The starting design was a 112-residue nanobody set against a transglycosylase SLT domain-containing protein from a marine sediment metagenome.

Target sequence: MALGGTVSYTALGEIVAGYDWPTNEAFQVVDCESRWNPLAVSWAGSRGLMQLMPVHAWRFAARGWDYWTDVFVPERNVAIGYELWLEQGWIPWDCY

Starting nanobody, numbered sequentially along the chain: EVQLVESGGGLVQAGGSLRLSCVASGITLSLYTTAWYRQPPGNERDWVATIKGGDTVYADSVKGRFTVSRDNAKNTLYLQMNSLEPEDTATYYCWDKRRDIWGQGTLVTVSS

A model of the two together, with the target as the first chain:
Amino acid sequence: MALGGTVSYTALGEIVAGYDWPTNEAFQVVDCESRWNPLAVSWAGSRGLMQLMPVHAWRFAARGWDYWTDVFVPERNVAIGYELWLEQGWIPWDCY
Amino acid sequence: EVQLVESGGGLVQAGGSLRLSCVASGITLSLYTTAWYRQPPGNERDWVATIKGGDTVYADSVKGRFTVSRDNAKNTLYLQMNSLEPEDTATYYCWDKRRDIWGQGTLVTVSS
Repeated sequence: MALGGTVSYTALGEIVAGYDWPTNEAFQVVDCESRWNPLAVSWAGSRGLMQLMPVHAWRFAARGWDYWTDVFVPERNVAIGYELWLEQGWIPWDCY
Repeated sequence: EVQLVESGGGLVQAGGSLRLSCVASGITLSLYTTAWYRQPPGNERDWVATIKGGDTVYADSVKGRFTVSRDNAKNTLYLQMNSLEPEDTATYYCWDKRRDIWGQGTLVTVSS
């Protein structure tokens, strides 16, 4: 279990590892983007575990979710991050 | 203060080519992720391409026909559009991730 923040890396790691992206790359990106903090907000307005920008709000809306609250829910943040990765690979993330 | 300005849109016949420009001021494009989006008439904004550093990725619908490039000296992002199809008709926008800002858009109309 990697240490960080108030949440268990085991639980968050299991969410991230549940997708078929390269697990080590995904772990590195999450660590660099948010330091495994699902409540992280950057100066530019990126939010949550994978630091998703408001431009992706429509992806949340398409699933009946609300970006402004659900971006901080680990399962939902990572689900949208995976959708973006399927579309664009790691290019959207500065940390890769 | 921070601004993106698209230009180069217009009317073109199917099979033709256009080159769009996005001139940035107040930010340095070469350091950050930028993208092209387009909004077809009466439809939602669609992703076209993303560039970060020297890496690019394209939507399947434009791959092989569109090329993104950047002139760092002019702080300008380009979209070279070849083999244009009527379904490419849209207002094209550039987007900067660092500041979460959009340009005003430039209209491309592809006639058959």

The nanobody sat mainly on target loops. From CDR1, T33 hydrogen-bonded to the target's D94. In CDR2, T50, K52, D55 and V57 gathered around the target's I91, with T50 also hydrogen-bonding to Q88 and K52 to the backbone of W93. CDR3 laid W95, K97 and D100 against the target's M53 and R99 against W43, while K97 also formed a salt bridge with D94. From the framework, Y37 and W102 met the target's V55, and W47 rested on the helical residues E87 and Q88.

All structures and shifts in binding described here were computed from modelled interfaces, and none was measured. Each trial changed the nanobody and was compared with the best design so far, called the template.

Trial 1 made the change D100N in CDR3, where the aspartate lay against the target's M53. It was predicted to be neutral, and the template stayed. The asparagine kept the same contact, suggesting that the negative charge mattered little in this setting.

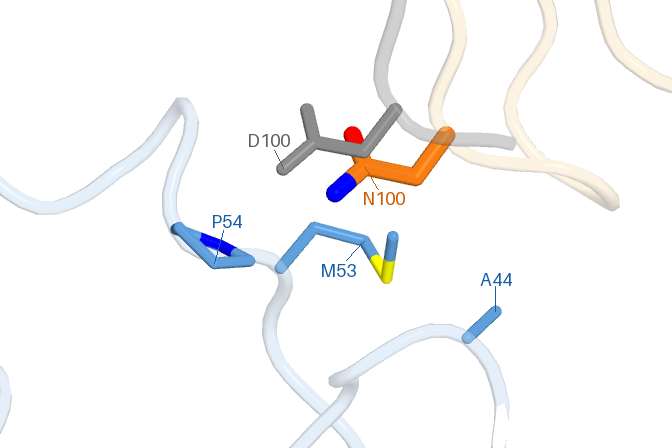
D100N near the target's A44, M53 and P54, with the old side chain in gray, the new one in orange and target residues in blue. Here and below, any dashes link polar atoms that lie close in one sampled model; the text goes by what most predictions agree on, which may be fewer bonds.

Trial 2 introduced T33I, replacing the CDR1 threonine that hydrogen-bonded to the target's D94. The variant ranked higher and became the template. The isoleucine gave up the hydrogen bond but fitted against P92, W93 and D94. Covering the proline and tryptophan with a branched hydrocarbon was probably worth more than the polar contact it replaced.

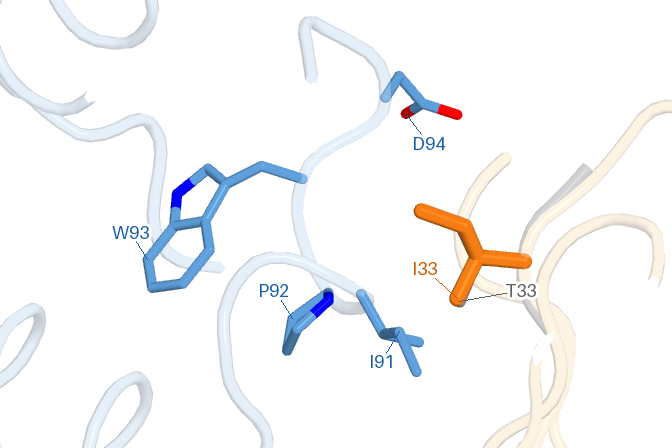
T33I beside the target's I91, P92, W93 and D94.

Trial 3 applied D100N to the new template, in which D100 still touched the target's M53. Predicted affinity was far lower, and the change was discarded. N100 stayed on M53, but the nanobody's K97 lost its salt bridge to D94. That loss may account for the drop, although the contacts did not reveal why the same change behaved differently alongside I33.

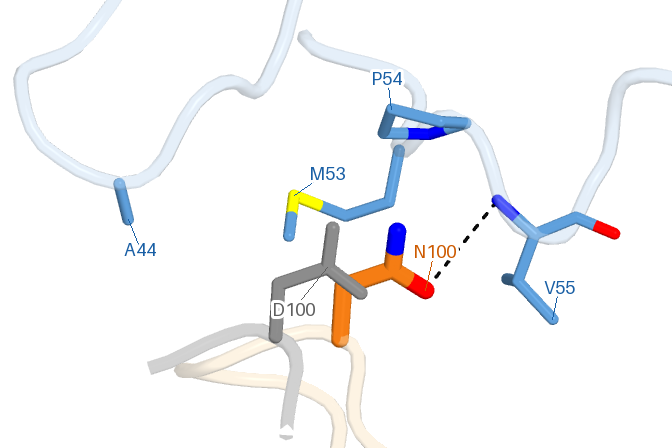
D100N with the target's A44, M53, P54 and V55.

Trial 4 tested L31G, at a CDR1 leucine with no stable contact to the target. The change was predicted to be tolerated, with no gain, so the template was kept. Glycine made no contact either, consistent with a side chain that contributed little to the interface.

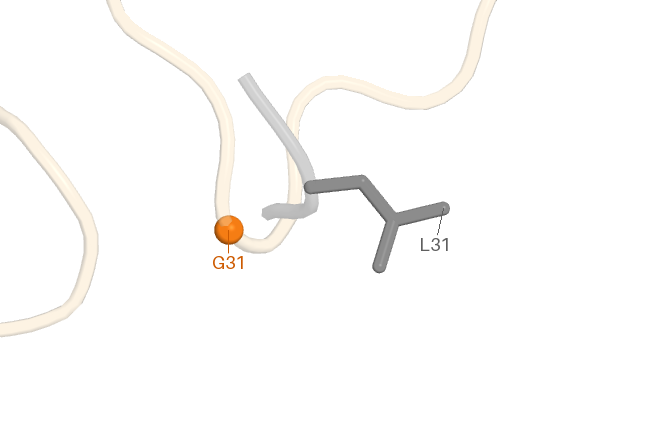
L31G, with no target residue near enough to be drawn.

Trial 5 combined T56A, K97Q, R98W and D100E. In the template, T56 grazed the target's I91, R98 lay on W43 and D100 on M53, while K97 touched M53, hydrogen-bonded to the P92 backbone and paired with D94. The set was predicted to be strongly deleterious and was dropped. Q97 retained only a hydrogen bond to D94, and A56 and W98 made no lasting contact. E100 shifted to P54 and V55, bonding to the latter's backbone. Losing the lysine's charge and reach was a plausible cause, but no change was isolated.

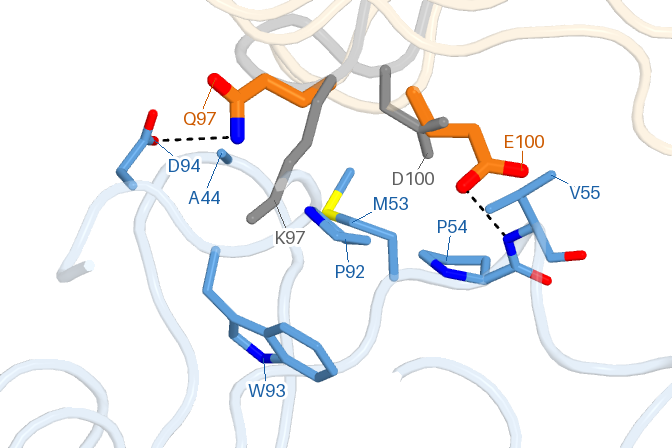
K97Q and D100E among the target's M53, P54, V55, P92 and D94.

In trial 6, I33Y replaced the isoleucine resting on the target's P92, W93 and D94. This variant ranked far lower and was not kept. It could not be placed reliably on the target, perhaps because the aromatic ring was too large for the space.

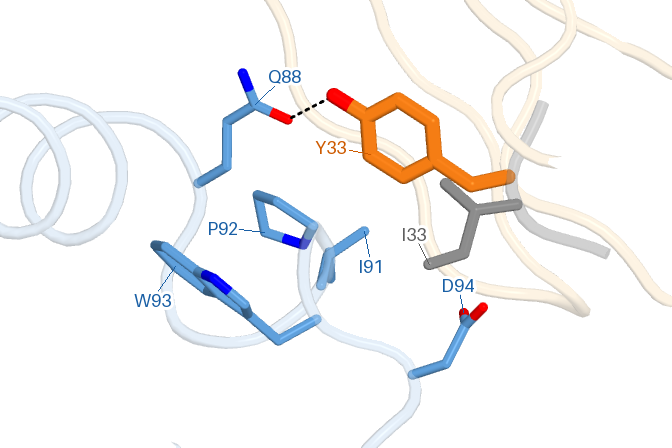
I33Y near the target's Q88, I91, P92, W93 and D94.

Trial 7 brought together L31G, I33T, G53N and D55L. The nanobody's L31 and G53 had no consistent contacts, I33 covered the target's P92 to D94, and D55 touched I91. Predicted affinity fell sharply, leaving the template in place. T33 hydrogen-bonded to D94 and the I91 backbone, L55 stayed on I91, and positions 31 and 53 remained unengaged. Given trial 2, the loss of isoleucine probably contributed, despite the added hydrogen bonds.

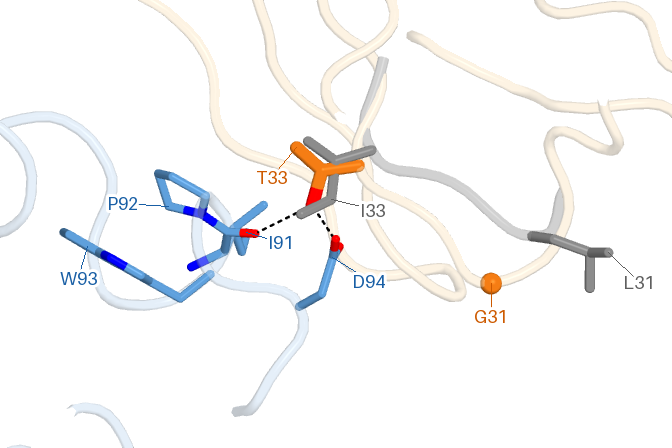
I33T and L31G, shown with the target's I91, P92, W93 and D94.

Trial 8 made K52R, T56V, R99H and D100Y. K52 had leaned on the target's I91 and hydrogen-bonded to the backbones of W93 and Y96, T56 had brushed I91, and R99 and D100 had touched W43 and M53, respectively. The combination was predicted to be highly damaging and was set aside. No dependable binding arrangement emerged. The broader tip of arginine may have fitted the lysine's backbone site poorly, though the other changes could equally have been responsible.

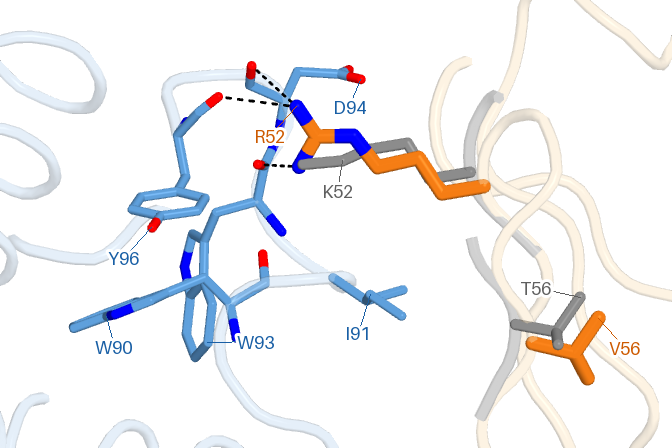
K52R and T56V near the target's W90, I91, W93, D94 and Y96.

Trial 9 comprised Y32H, G54S, D55N and D100N. The nanobody's Y32 and G54 had no regular contact with the target, whereas D55 touched I91 and D100 touched M53. Together the changes were predicted to be beneficial, and all were carried forward. H32 and S54 made no lasting contact and both asparagines kept their predecessors' partners, but the nanobody's R98 gained a salt bridge to D94. Removing two negative charges may have favored this pairing with an acidic target residue. D100N alone had never helped, however, so the gain could be assigned only to the group.

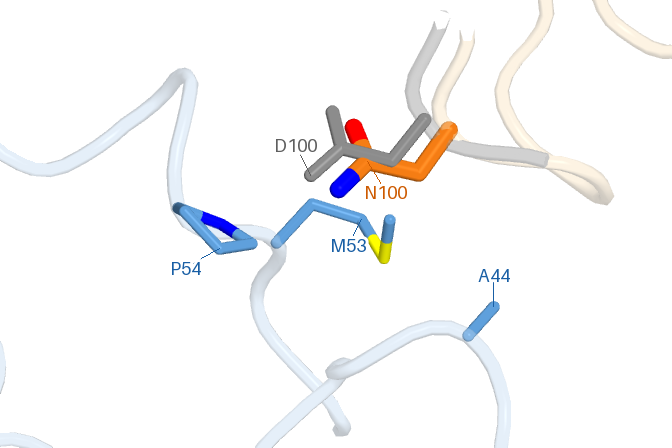
D100N beside the target's A44, M53 and P54.

Trial 10 paired T34M, at a CDR1 position without a stable target contact, with R99N, whose arginine now only skimmed the target's W43. Predicted affinity was higher, and this variant became the template. N99 settled against W43, M34 made no regular contact, and K97 lost its hydrogen bond to the P92 backbone. The compact amide may have sat better on the tryptophan, or the methionine may have helped from within the fold; the trial could not separate these effects.

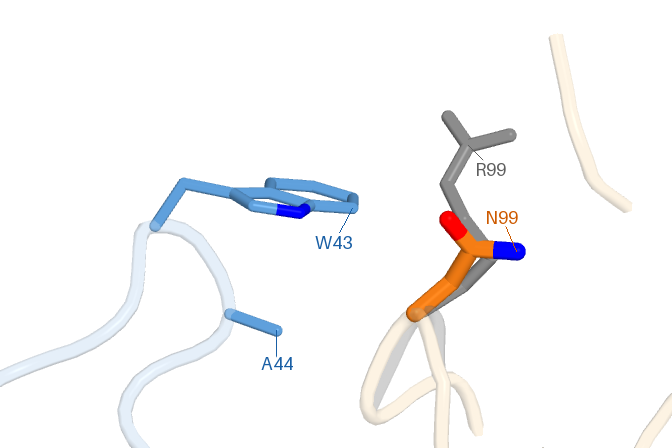
R99N next to the target's W43 and A44.

Trial 11 restored four starting residues through I33T, N55D, N99R and N100D. The outgoing I33 lay on the target's P92 to D94, N55 on I91, N99 on W43 and N100 on M53. The variant ranked much lower and was discarded. T33 only hydrogen-bonded to D94, while the other three kept their partners. K97 regained its bond to the P92 backbone, but K52 lost one to the I91 backbone and R98 lost its salt bridge. Reduced packing at position 33 and the returning negative charges probably outweighed the recovered bond.

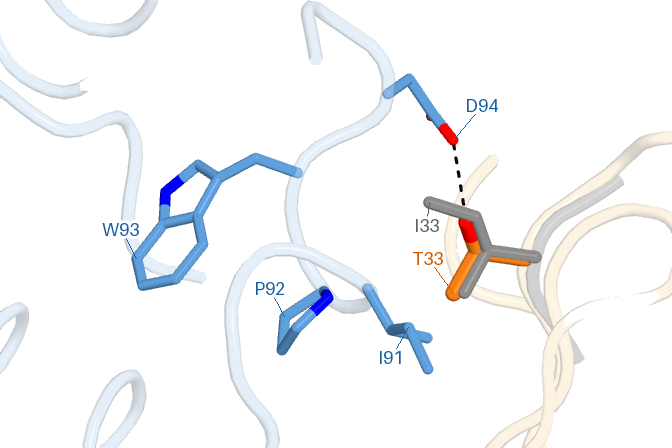
I33T alongside the target's I91, P92, W93 and D94.

Trial 12 consisted of I33L, T56Y, R98Q and N100D. Beforehand, I33 spanned the target's P92 to D94, T56 grazed I91, R98 paired with D94 and N100 touched M53. A large loss of affinity was predicted, so the template stood. L33 reached only P92, and Q98 reduced the salt bridge to a hydrogen bond; Y56 and D100 kept the earlier contacts. K52 lost its bond to the W90 backbone, while K97 recovered its bond to P92. Leucine's poorer coverage suggested that shape mattered at position 33 as well as hydrophobicity.

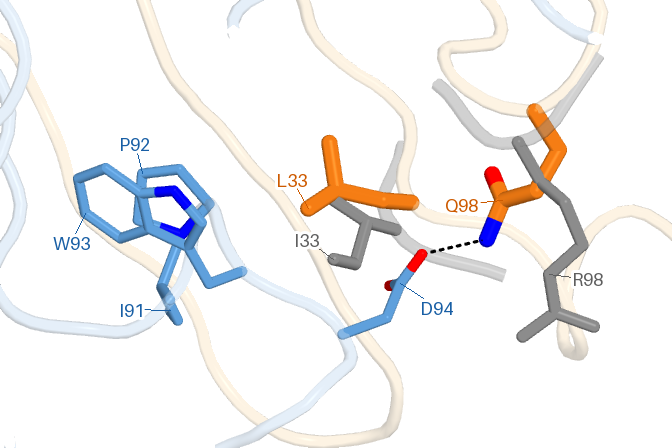
I33L and R98Q with the target's I91, P92, W93 and D94.

Trial 13 made I33A, R98K, N99G and N100D, altering the residues that met the target's P92 to D94, D94 itself, W43 and M53, respectively. These changes were predicted to be severely damaging and were not adopted. A33 only brushed I91 and D94, K98 brushed A44 and D94, and G99 brushed A44. D100 remained on M53, and K52 again lost its bond to W90. The smaller side chains apparently left surface uncovered, and lysine did not reproduce the arginine's salt bridge despite sharing its charge.

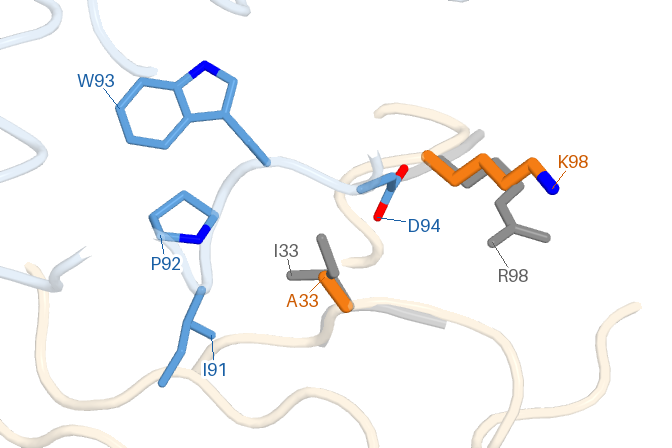
I33A and R98K near the target's I91, P92, W93 and D94.

In trial 14, W95P replaced the tryptophan lying on the target's M53 and V55, and R98K replaced the arginine paired with D94. The pair ranked far below the template and was dropped. The complex could not be modelled with confidence. Proline removed a broad nonpolar surface and may have distorted the base of CDR3, although R98K may have shared the cost.

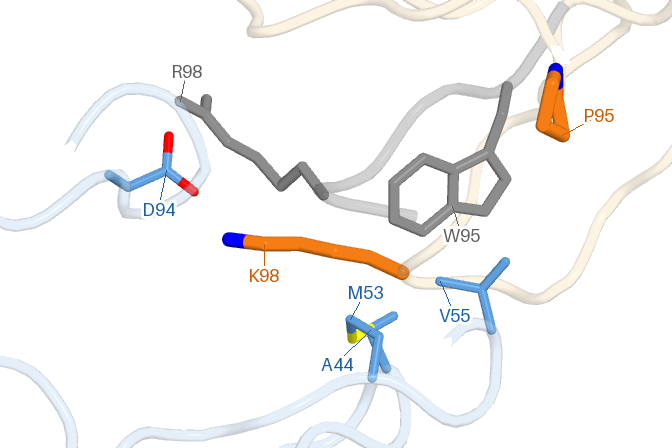
R98K and W95P laid onto the template's pose, with the target's A44, M53, V55 and D94.

Trial 15 tested I33R alone, at the isoleucine covering the target's P92, W93 and D94. It was predicted to be strongly deleterious, and I33 was retained. No reliable pose was found. Although D94 offered an opposite charge, a long, charged side chain presumably suited this compact, partly nonpolar site poorly.

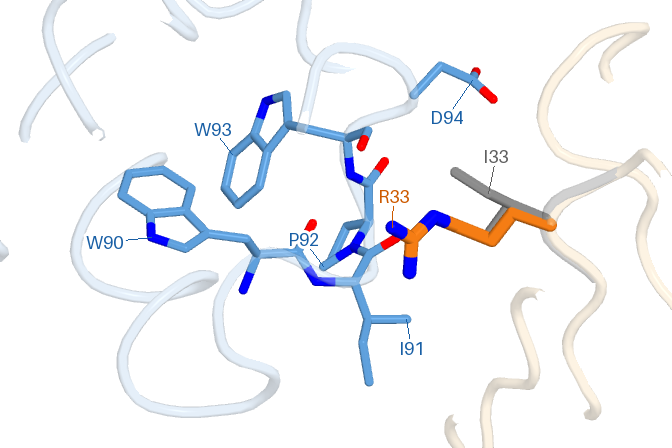
I33R laid onto the template's pose, beside the target's W90 to D94.

Trial 16 combined T50P and N99S. T50 had hydrogen-bonded to the target's Q88 and touched I91, and N99 had rested on W43. Predicted affinity was much lower, and neither change was kept. The variant's position on the target was uncertain. Proline lacks the threonine hydroxyl and could have disrupted the strand leading into CDR2, but the serine's part was unresolved.

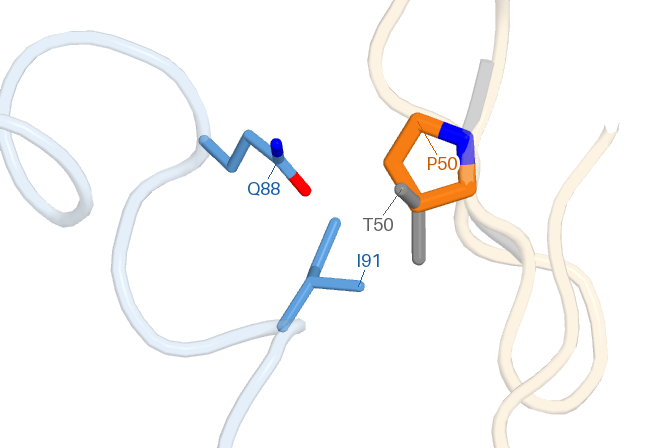
T50P laid onto the template's pose, near the target's Q88 and I91.

Trial 17 introduced T50S, K52R, V57F and N100D. T50 and V57 both met the target's Q88 and I91, K52 lay on I91 and bonded to the backbones of W90, I91 and W93, and N100 touched M53. The variant ranked far lower and was discarded. As with the earlier set containing K52R, no trustworthy pose resulted. Larger residues at 52 and 57 may have crowded I91, though neither was tested alone.

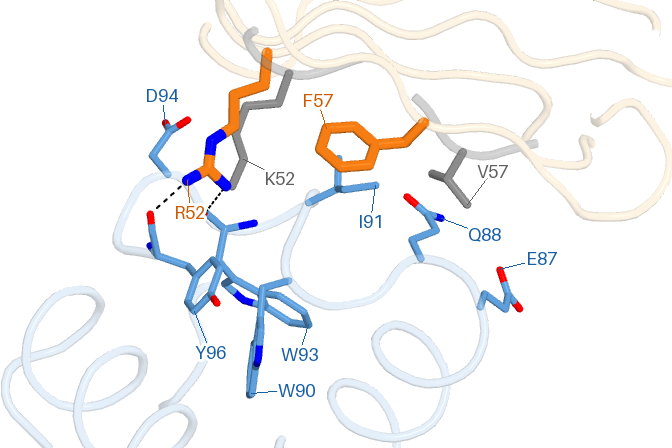
K52R and V57F among the target's E87, Q88, W90, I91 and W93.

The best design overall came from trial 10 and carried Y32H, T33I, T34M, G54S, D55N, R99N and D100N. It ranked far higher than the start, and its interface was predicted with confidence.

Final sequence: EVQLVESGGGLVQAGGSLRLSCVASGITLSLHIMAWYRQPPGNERDWVATIKGSNTVYADSVKGRFTVSRDNAKNTLYLQMNSLEPEDTATYYCWDKRNNIWGQGTLVTVSS

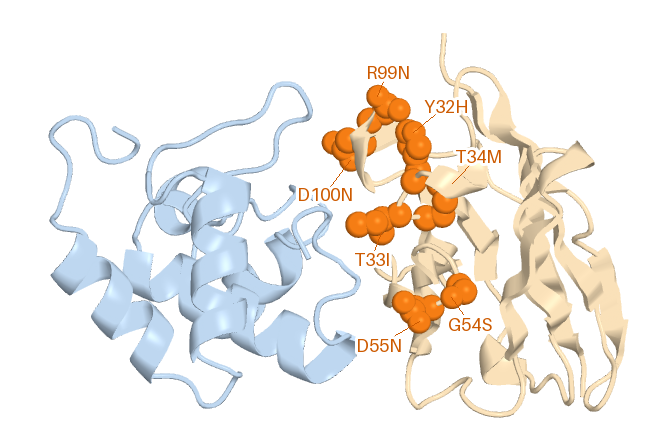
The whole final complex, with the target in pale blue, the nanobody in pale orange and the side chains that differ from the start as orange spheres.

For this target, the predictions favored a binder that closely fitted the loop from W90 to D94. The clearest preference was for isoleucine at nanobody position 33, against P92, W93 and D94. Threonine, tyrosine and arginine each ranked lower in single comparisons, and leucine and alanine covered less in combinations that also ranked lower. Around the target's I91, the favored arrangement used T50 to hydrogen-bond to Q88, K52 to bond to the loop backbone, and the modestly sized N55 and V57 for packing. The target's D94 was best served by the positive charges of K97 and R98.

Elsewhere, the nanobody's aromatic W95, Y37 and W102 covered the nonpolar patch formed by M53 and V55, and W47 lay on E87 and Q88, although the three framework residues were never varied. Neutral amides at 55, 99 and 100 were favored only as parts of combinations. The predictions argued against bulky or undersized residues at 33 and, less directly, against proline at 50 or 95, arginine at 52, the return of aspartate at 55 and 100, and any change that weakened the salt bridges to D94.